# Mutational analysis of a minibinder against a Streptomyces Rrf2 family regulator

The target is an Rrf2 family transcriptional regulator from Streptomyces.

Target sequence: MREGVEWAVHCCINLSWVSPDRAVPAARLAEFHGLPAAYLNKQLNALGRAGLVSSRSGPRGGFRLGREPEEITLMDVAVAIDGSARAFLCTGIRHQGPAGGIADLAGHRTPCTVAQAFSHAELAWRHNLASRTIAELADTVRRANPAAPDQVRRWFDRT

Starting binder sequence: SRKRRRRRLFEWAYEEFKRDYGGGSKYTGSKEERDENLRIYLNILKPIMSPEEYEDFLEFLEEQ

Predicted complex (target, then binder):
């Protein structure tokens, strides 16, 4: 999972607190996190293409959440940034050399035991992320640091 | 809602079944082989999901 997923989650939490009434420029989010603005803008645009944020042009433009925080899962963010491709692809090994011939004789039209094991691991990982929402993470942060939502709102209000 | 959040996971799983487990319309194996592949795939999913989620996934598959 790429580092961009983590920063995208942090940005979604920030946006969940700043209000649906306020759009936040990518440069301001990047400043808040100490990141290059172009890097973070690429992540925010990827979230936009997936409908997780929306953007507006102009002097009062920027990004805001495109869905309620309760409707954005960590899997949604991961897919928006990394894409839908599975981590393990069992495509080039089948029907190769002597091993391929043995697999064909054993009725190897089903995925092999190795491929099934990686399917299990990936499905478990994706299921876990799909069970977690931006709202739940934001609430966890708020419970640990009750001042955080107001502090974040004030920081973004200064400009 | 929970159903909308689960649906995206279900869609990902169904694409994997179609692509890697012979569940797609271009599958050329026998019906018995496709049924066995589905059983294998469901056995992978069942321990990951709650019983309620698993039943929801079965309903999702019937809609496809």

All structures and all changes in binding described here come from computation, not from measurement.

## Trp12Val

Trp12Val, in binder helix 1, is predicted to diminish binding sharply, and the starting design remains the parent sequence. The tryptophan lies against target Met75, Ser84, Arg86, Glu122, Leu123 and Arg126 and hydrogen-bonds to the Ser84 backbone. The variant cannot be placed reliably on the target. Valine is probably too short to span this surface, and its branched side chain is also less suited to a helix.

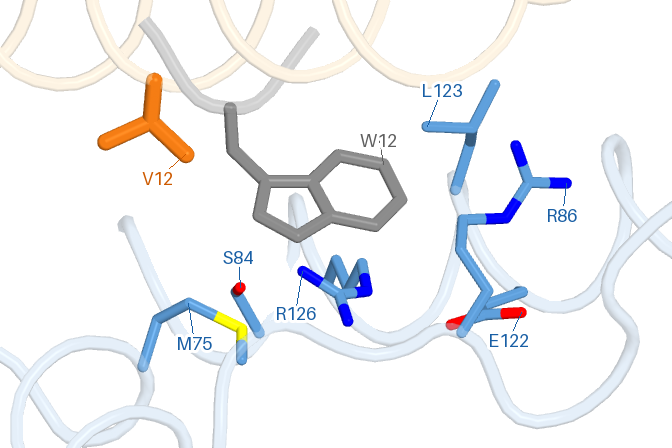
Trp12Val beside target Met75, Ser84, Arg86, Glu122, Leu123 and Arg126, with the old side chain gray, the new one orange and target residues blue. Here and below, any dashes link polar atoms that lie close in one sampled model; only those that persist from model to model count as bonds in the text.

## Arg4Val/Arg8Lys/Glu53Leu

The combination Arg4Val/Arg8Lys/Glu53Leu is computed to be highly unfavorable and is dropped. In binder helix 1, Arg4 only grazes target Glu71, while Arg8 forms a salt bridge with target Asp76, hydrogen-bonds to the Glu71 backbone and sits near the like-charged Arg67. Binder Glu53, in helix 3, hydrogen-bonds to target His127, which leucine cannot do. The variant yields no dependable model of the complex, and the loss cannot be assigned to any one mutation.

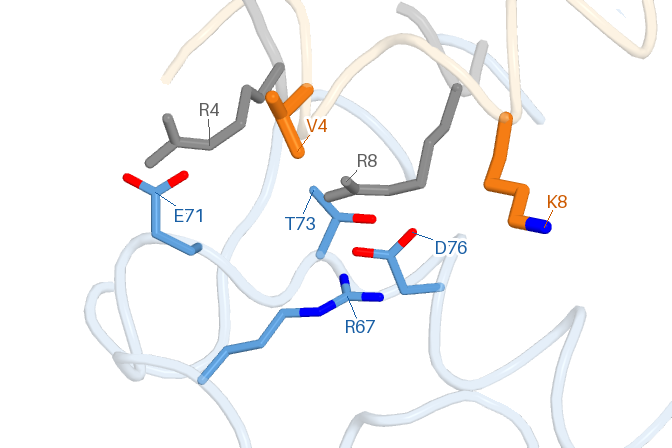
Arg8Lys and Arg4Val with target Arg67, Glu71, Thr73 and Asp76.

## Leu9Pro

With Leu9Pro the modelled interface deteriorates severely, so leucine stays. From helix 1, it contacts target Met75, Arg126, His127 and Ala130, whereas the position of the proline variant on the target is uncertain. Proline lacks the backbone amide hydrogen that a helix needs, so it probably distorts helix 1 as well as removing hydrophobic contact.

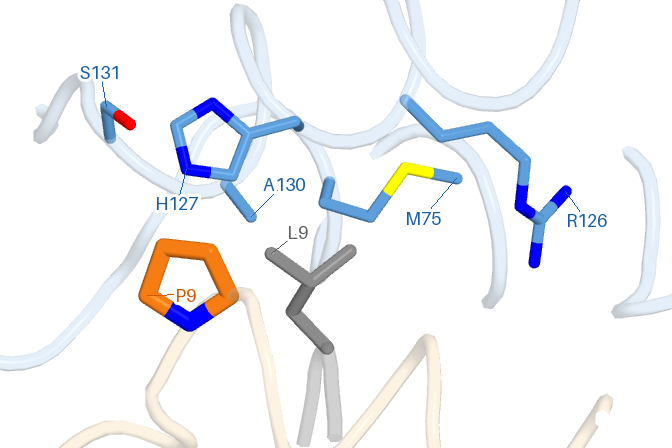
Leu9Pro with target Met75, Arg126, His127, Ala130 and Ser131.

## Arg19Met

Predicted binding is essentially unchanged by Arg19Met in helix 1, and the mutation is not adopted. The arginine holds a positive charge close to target Arg86, which the neutral methionine merely brushes. Any relief of repulsion may be offset elsewhere: binder Glu16 loses its salt bridge with Arg86, and binder Leu9 and Trp12 lose contact with target Met75.

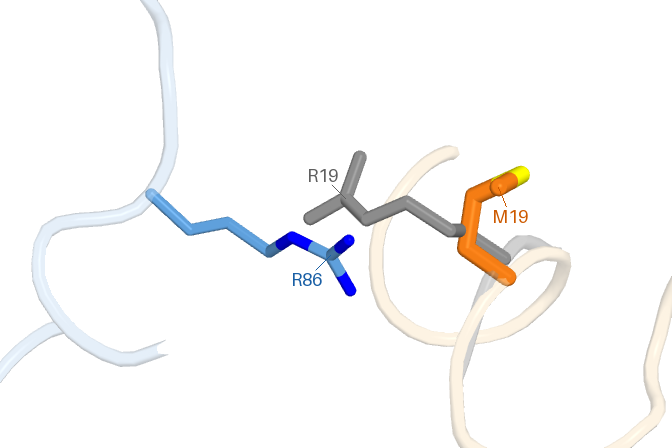
Arg19Met with target Arg86.

## Tyr41Phe

Tyr41Phe, in helix 2, is computed to be neutral, and the parent sequence keeps tyrosine. Either ring rests against target Leu123, suggesting that the hydroxyl adds little to this hydrophobic contact.

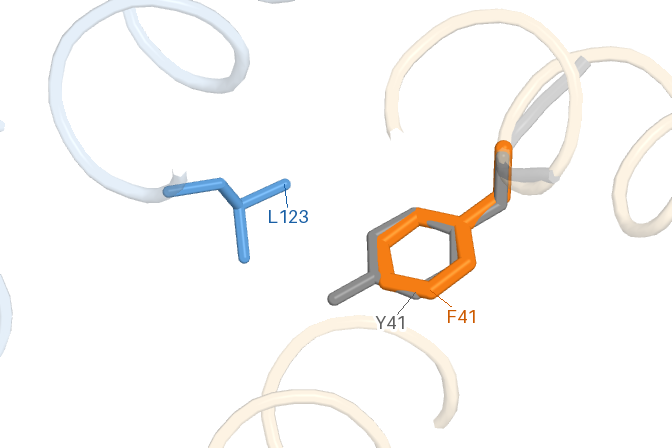
Tyr41Phe with target Leu123.

## Met49Leu

Met49Leu is predicted to boost binding and enters the parent sequence. In the loop after binder helix 2, methionine hardly reaches target His127, whereas leucine settles against it. The branched, less flexible side chain may offer the histidine ring a better-defined surface. The gain comes even though binder Leu9 and Trp12 lose contact with target Met75, and Leu9 also with target Ala130.

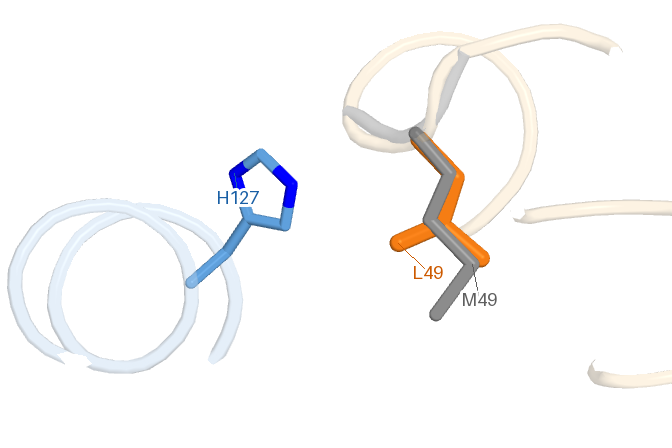
Met49Leu with target His127.

## Arg6Met

The modelled interface improves greatly with Arg6Met, which is carried forward alongside Leu49. Arginine at this helix 1 position makes only glancing contact with target His127 and Ser131, while methionine lies against both and against Ala130. An uncharged, hydrophobic chain probably suits this stretch of target helix better, since these residues offer arginine no negative partner. Elsewhere, binder Arg8 gains contact with target Met75 and Val79, binder Leu9 regains Met75, and binder Arg5 loses its hydrogen bond to the backbone of target Glu70.

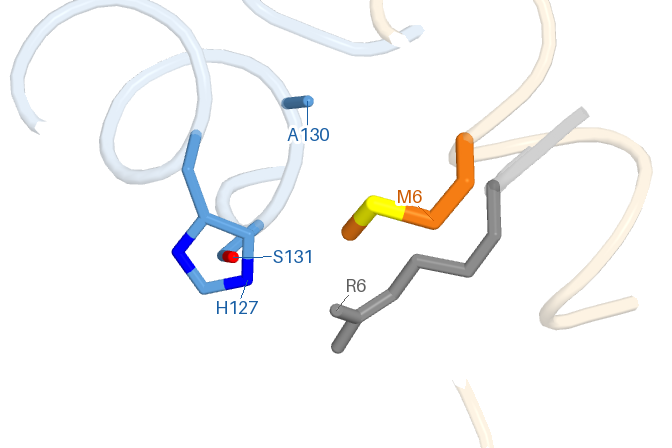
Arg6Met with target His127, Ala130 and Ser131.

## Gly29Leu

Gly29Leu leaves predicted binding about the same and is not retained. The glycine, in the loop between binder helices 1 and 2, scarcely meets target Arg109. Leucine makes fuller contact, and binder Asn37 gains a hydrogen bond to the Arg109 backbone and a contact with target Thr110. The contacts do not explain why these additions bring no benefit.

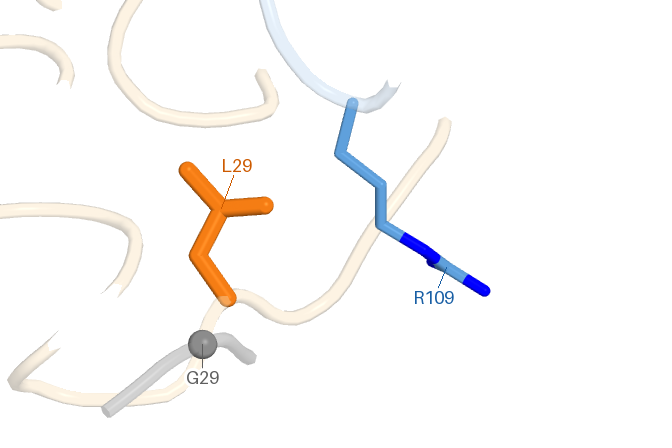
Gly29Leu with target Arg109.

## Trp12Phe

Trp12Phe has no clear effect on predicted binding, and tryptophan stays. Phenylalanine preserves the contacts with target Arg86, Glu122, Leu123 and Arg126 but gives up Met75 and Ser84, including the backbone hydrogen bond. Binder Arg8 and Leu9 also lose Met75. Set beside the valine variant, this suggests that a large aromatic surface matters more at binder position 12 than the indole's hydrogen bond.

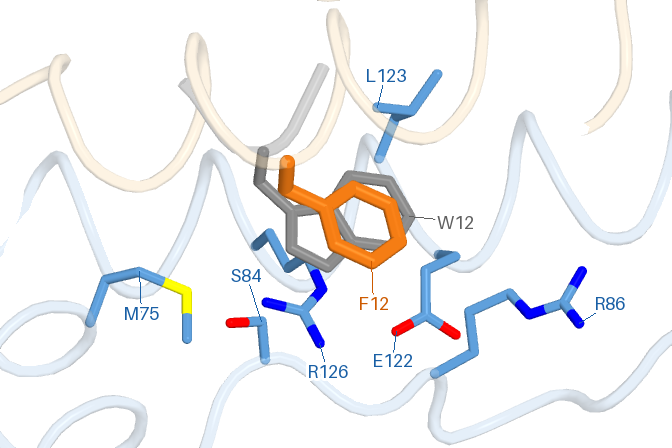
Trp12Phe with target Met75, Ser84, Arg86, Glu122, Leu123 and Arg126.

## Arg5Lys

The helix 1 mutation Arg5Lys is computed to be neutral, and the parent sequence stands. Arginine contacts target Thr73; lysine keeps that contact, adds Thr133 and forms a salt bridge with Glu136. Binder Arg4 gains a salt bridge with target Glu71, but the backbone of binder Ser1 loses its hydrogen bond to that residue, and binder Leu9 loses target Met75. These gains and losses may cancel.

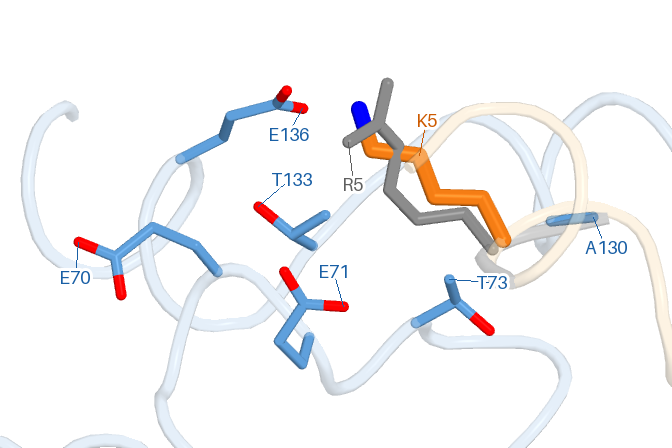
Arg5Lys with target Glu70, Glu71, Thr73, Ala130, Thr133 and Glu136.

## Leu9Val/Ala13Glu/Glu33Phe

Predicted binding is greatly reduced by Leu9Val/Ala13Glu/Glu33Phe, and the variant is discarded. In the parent sequence, Leu9 contacts target Met75, Arg126 and His127. Binder Ala13 (helix 1) and Glu33 (helix 2) lightly touch target Leu123 and Arg109, respectively. No trustworthy bound arrangement emerges for the variant. Valine may underfill the leucine site, and glutamate may force a charge against hydrophobic Leu123, but the effects of the mutations cannot be separated.

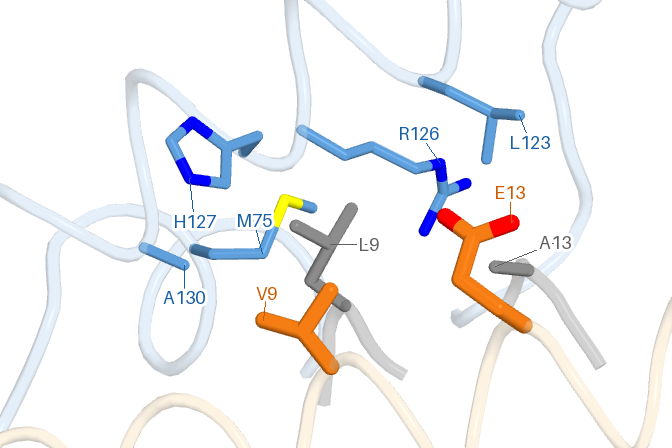
Leu9Val and Ala13Glu with target Met75, Leu123, Arg126, His127 and Ala130.

## Ile48Arg

Ile48Arg, in helix 2, is computed to be unfavorable and is not kept. Isoleucine covers target His120, Leu123, Ala124 and His127, of which arginine retains only His120 and Leu123. A long, charged chain probably fits this largely nonpolar helical face less well. Binder Leu9 gains contact with target Leu123, binder Asp20 reaches target Pro111, and binder Trp12 switches its hydrogen bond from target Ser84 to Glu122. Both Leu9 and Trp12 lose target Met75.

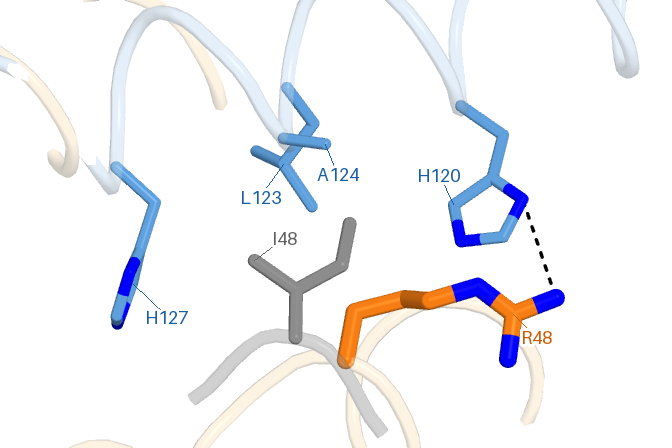
Ile48Arg with target His120, Leu123, Ala124 and His127.

## Tyr27Glu

With Tyr27Glu, predicted binding is effectively unchanged, and tyrosine remains. This binder loop residue only skims target Arg109, and glutamate makes no persistent contact with the target. A complementary charge apparently adds little when it is not held near its partner.

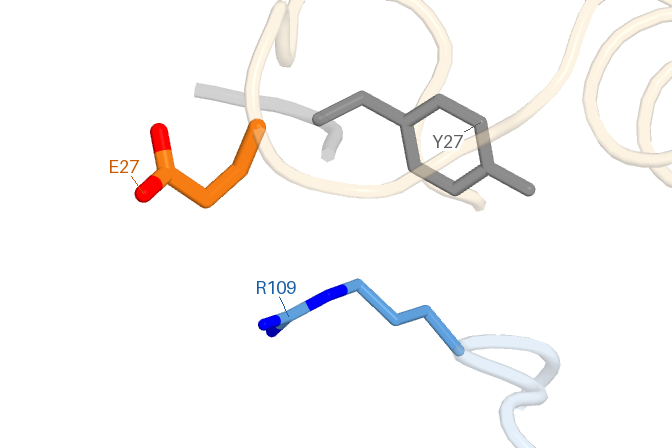
Tyr27Glu with target Arg109, the old binder superimposed on the new pose.

## Arg4Asn

The modelled interface neither improves nor deteriorates appreciably with Arg4Asn, which is not adopted. Near the start of helix 1, asparagine replaces a marginal contact with target Glu71 by a hydrogen bond, while binder Leu9 and Trp12 lose target Met75. The new bond may be worth little in competition with water.

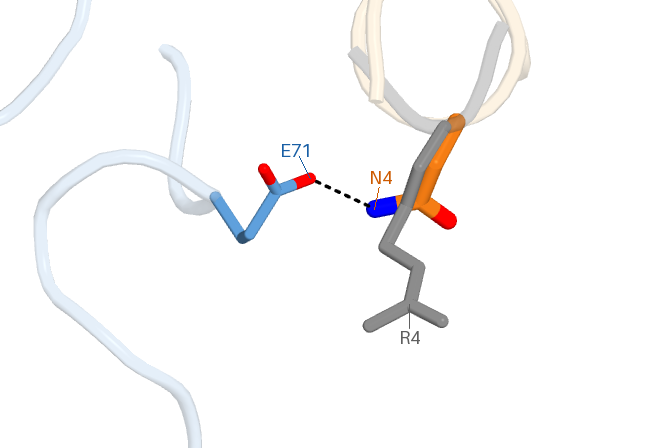
Arg4Asn with target Glu71.

## Gly29Ile

Gly29Ile is computed to make little difference, so the loop keeps its glycine. Both residues just graze target Arg109. As in the leucine variant, binder Asn37 gains a hydrogen bond to the Arg109 backbone and a contact with target Thr110, again without evident benefit.

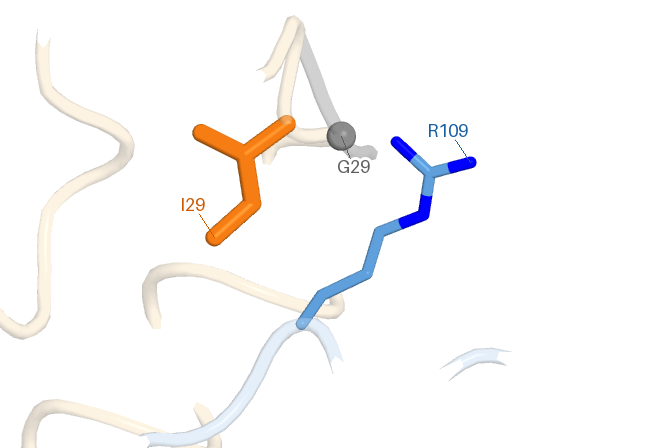
Gly29Ile with target Arg109.

## Arg8Ala/Arg19Glu/Thr28Ile

Predicted binding is improved by Arg8Ala/Arg19Glu/Thr28Ile, and the variant becomes the parent sequence. In helix 1, Arg8 lies against target Met75 and Val79, whereas the smaller alanine contacts Asp76. At binder position 19, glutamate turns a like-charge encounter with target Arg86 into a salt bridge. Neither threonine nor isoleucine at loop position 28 stays in contact with the target. Binder Met6 loses target Ser131, and binder Leu9 loses target Met75.

The salt bridge is a plausible source of the gain, and would fit the neutral result of Arg19Met, which only removes the charge. However, no variant tests any of these mutations alone.

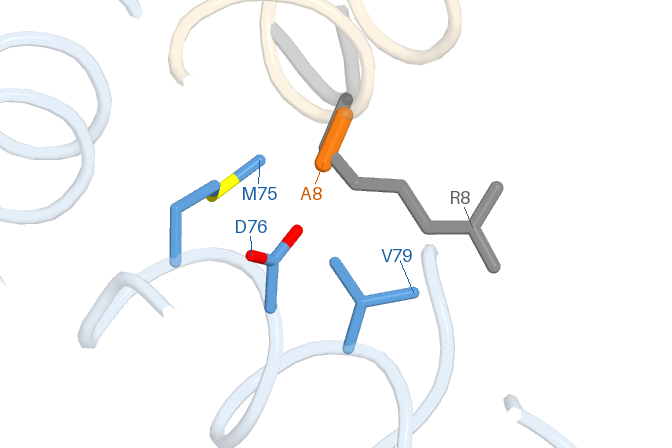
Arg8Ala with target Met75, Asp76 and Val79.

## The Arg6Met/Arg8Ala/Arg19Glu/Thr28Ile/Met49Leu design

The highest-ranked design combines Arg6Met/Arg8Ala/Arg19Glu/Thr28Ile/Met49Leu. Its interface is modelled with confidence, and its predicted binding is greatly improved over the start.

Final binder sequence: SRKRRMRALFEWAYEEFKEDYGGGSKYIGSKEERDENLRIYLNILKPILSPEEYEDFLEFLEEQ

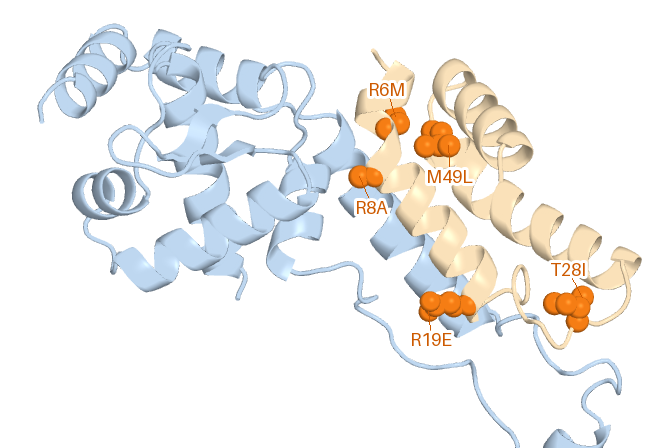
The whole final complex, with the target pale blue, the binder pale orange and side chains that differ from the start as orange spheres.

## What the predictions favor

The predictions favor hydrophobic side chains along the target helix that runs through His120, Leu123, His127 and Ala130. On binder helix 1, this means methionine at position 6, leucine at 9 and a large aromatic residue, tryptophan or phenylalanine, at 12. Binder Ile48 and Leu49 extend the coverage around target His127, and either tyrosine or phenylalanine serves at position 41.

Charge complementarity appears to support this core. Binder Glu16, Glu19 and Asp20 surround target Arg86, although Glu19 is favored only as part of a combined change. Binder Glu53 keeps its hydrogen bond to target His127, but its individual contribution is untested. The single mutations at binder positions 4, 5, 27 and 29 make little predicted difference, even when they add contacts.

The predictions argue against valine at binder position 12, proline at 9 and arginine at 48, and favor replacing arginine at 6. They also strongly disfavor Arg4Val/Arg8Lys/Glu53Leu and Leu9Val/Ala13Glu/Glu33Phe as combinations.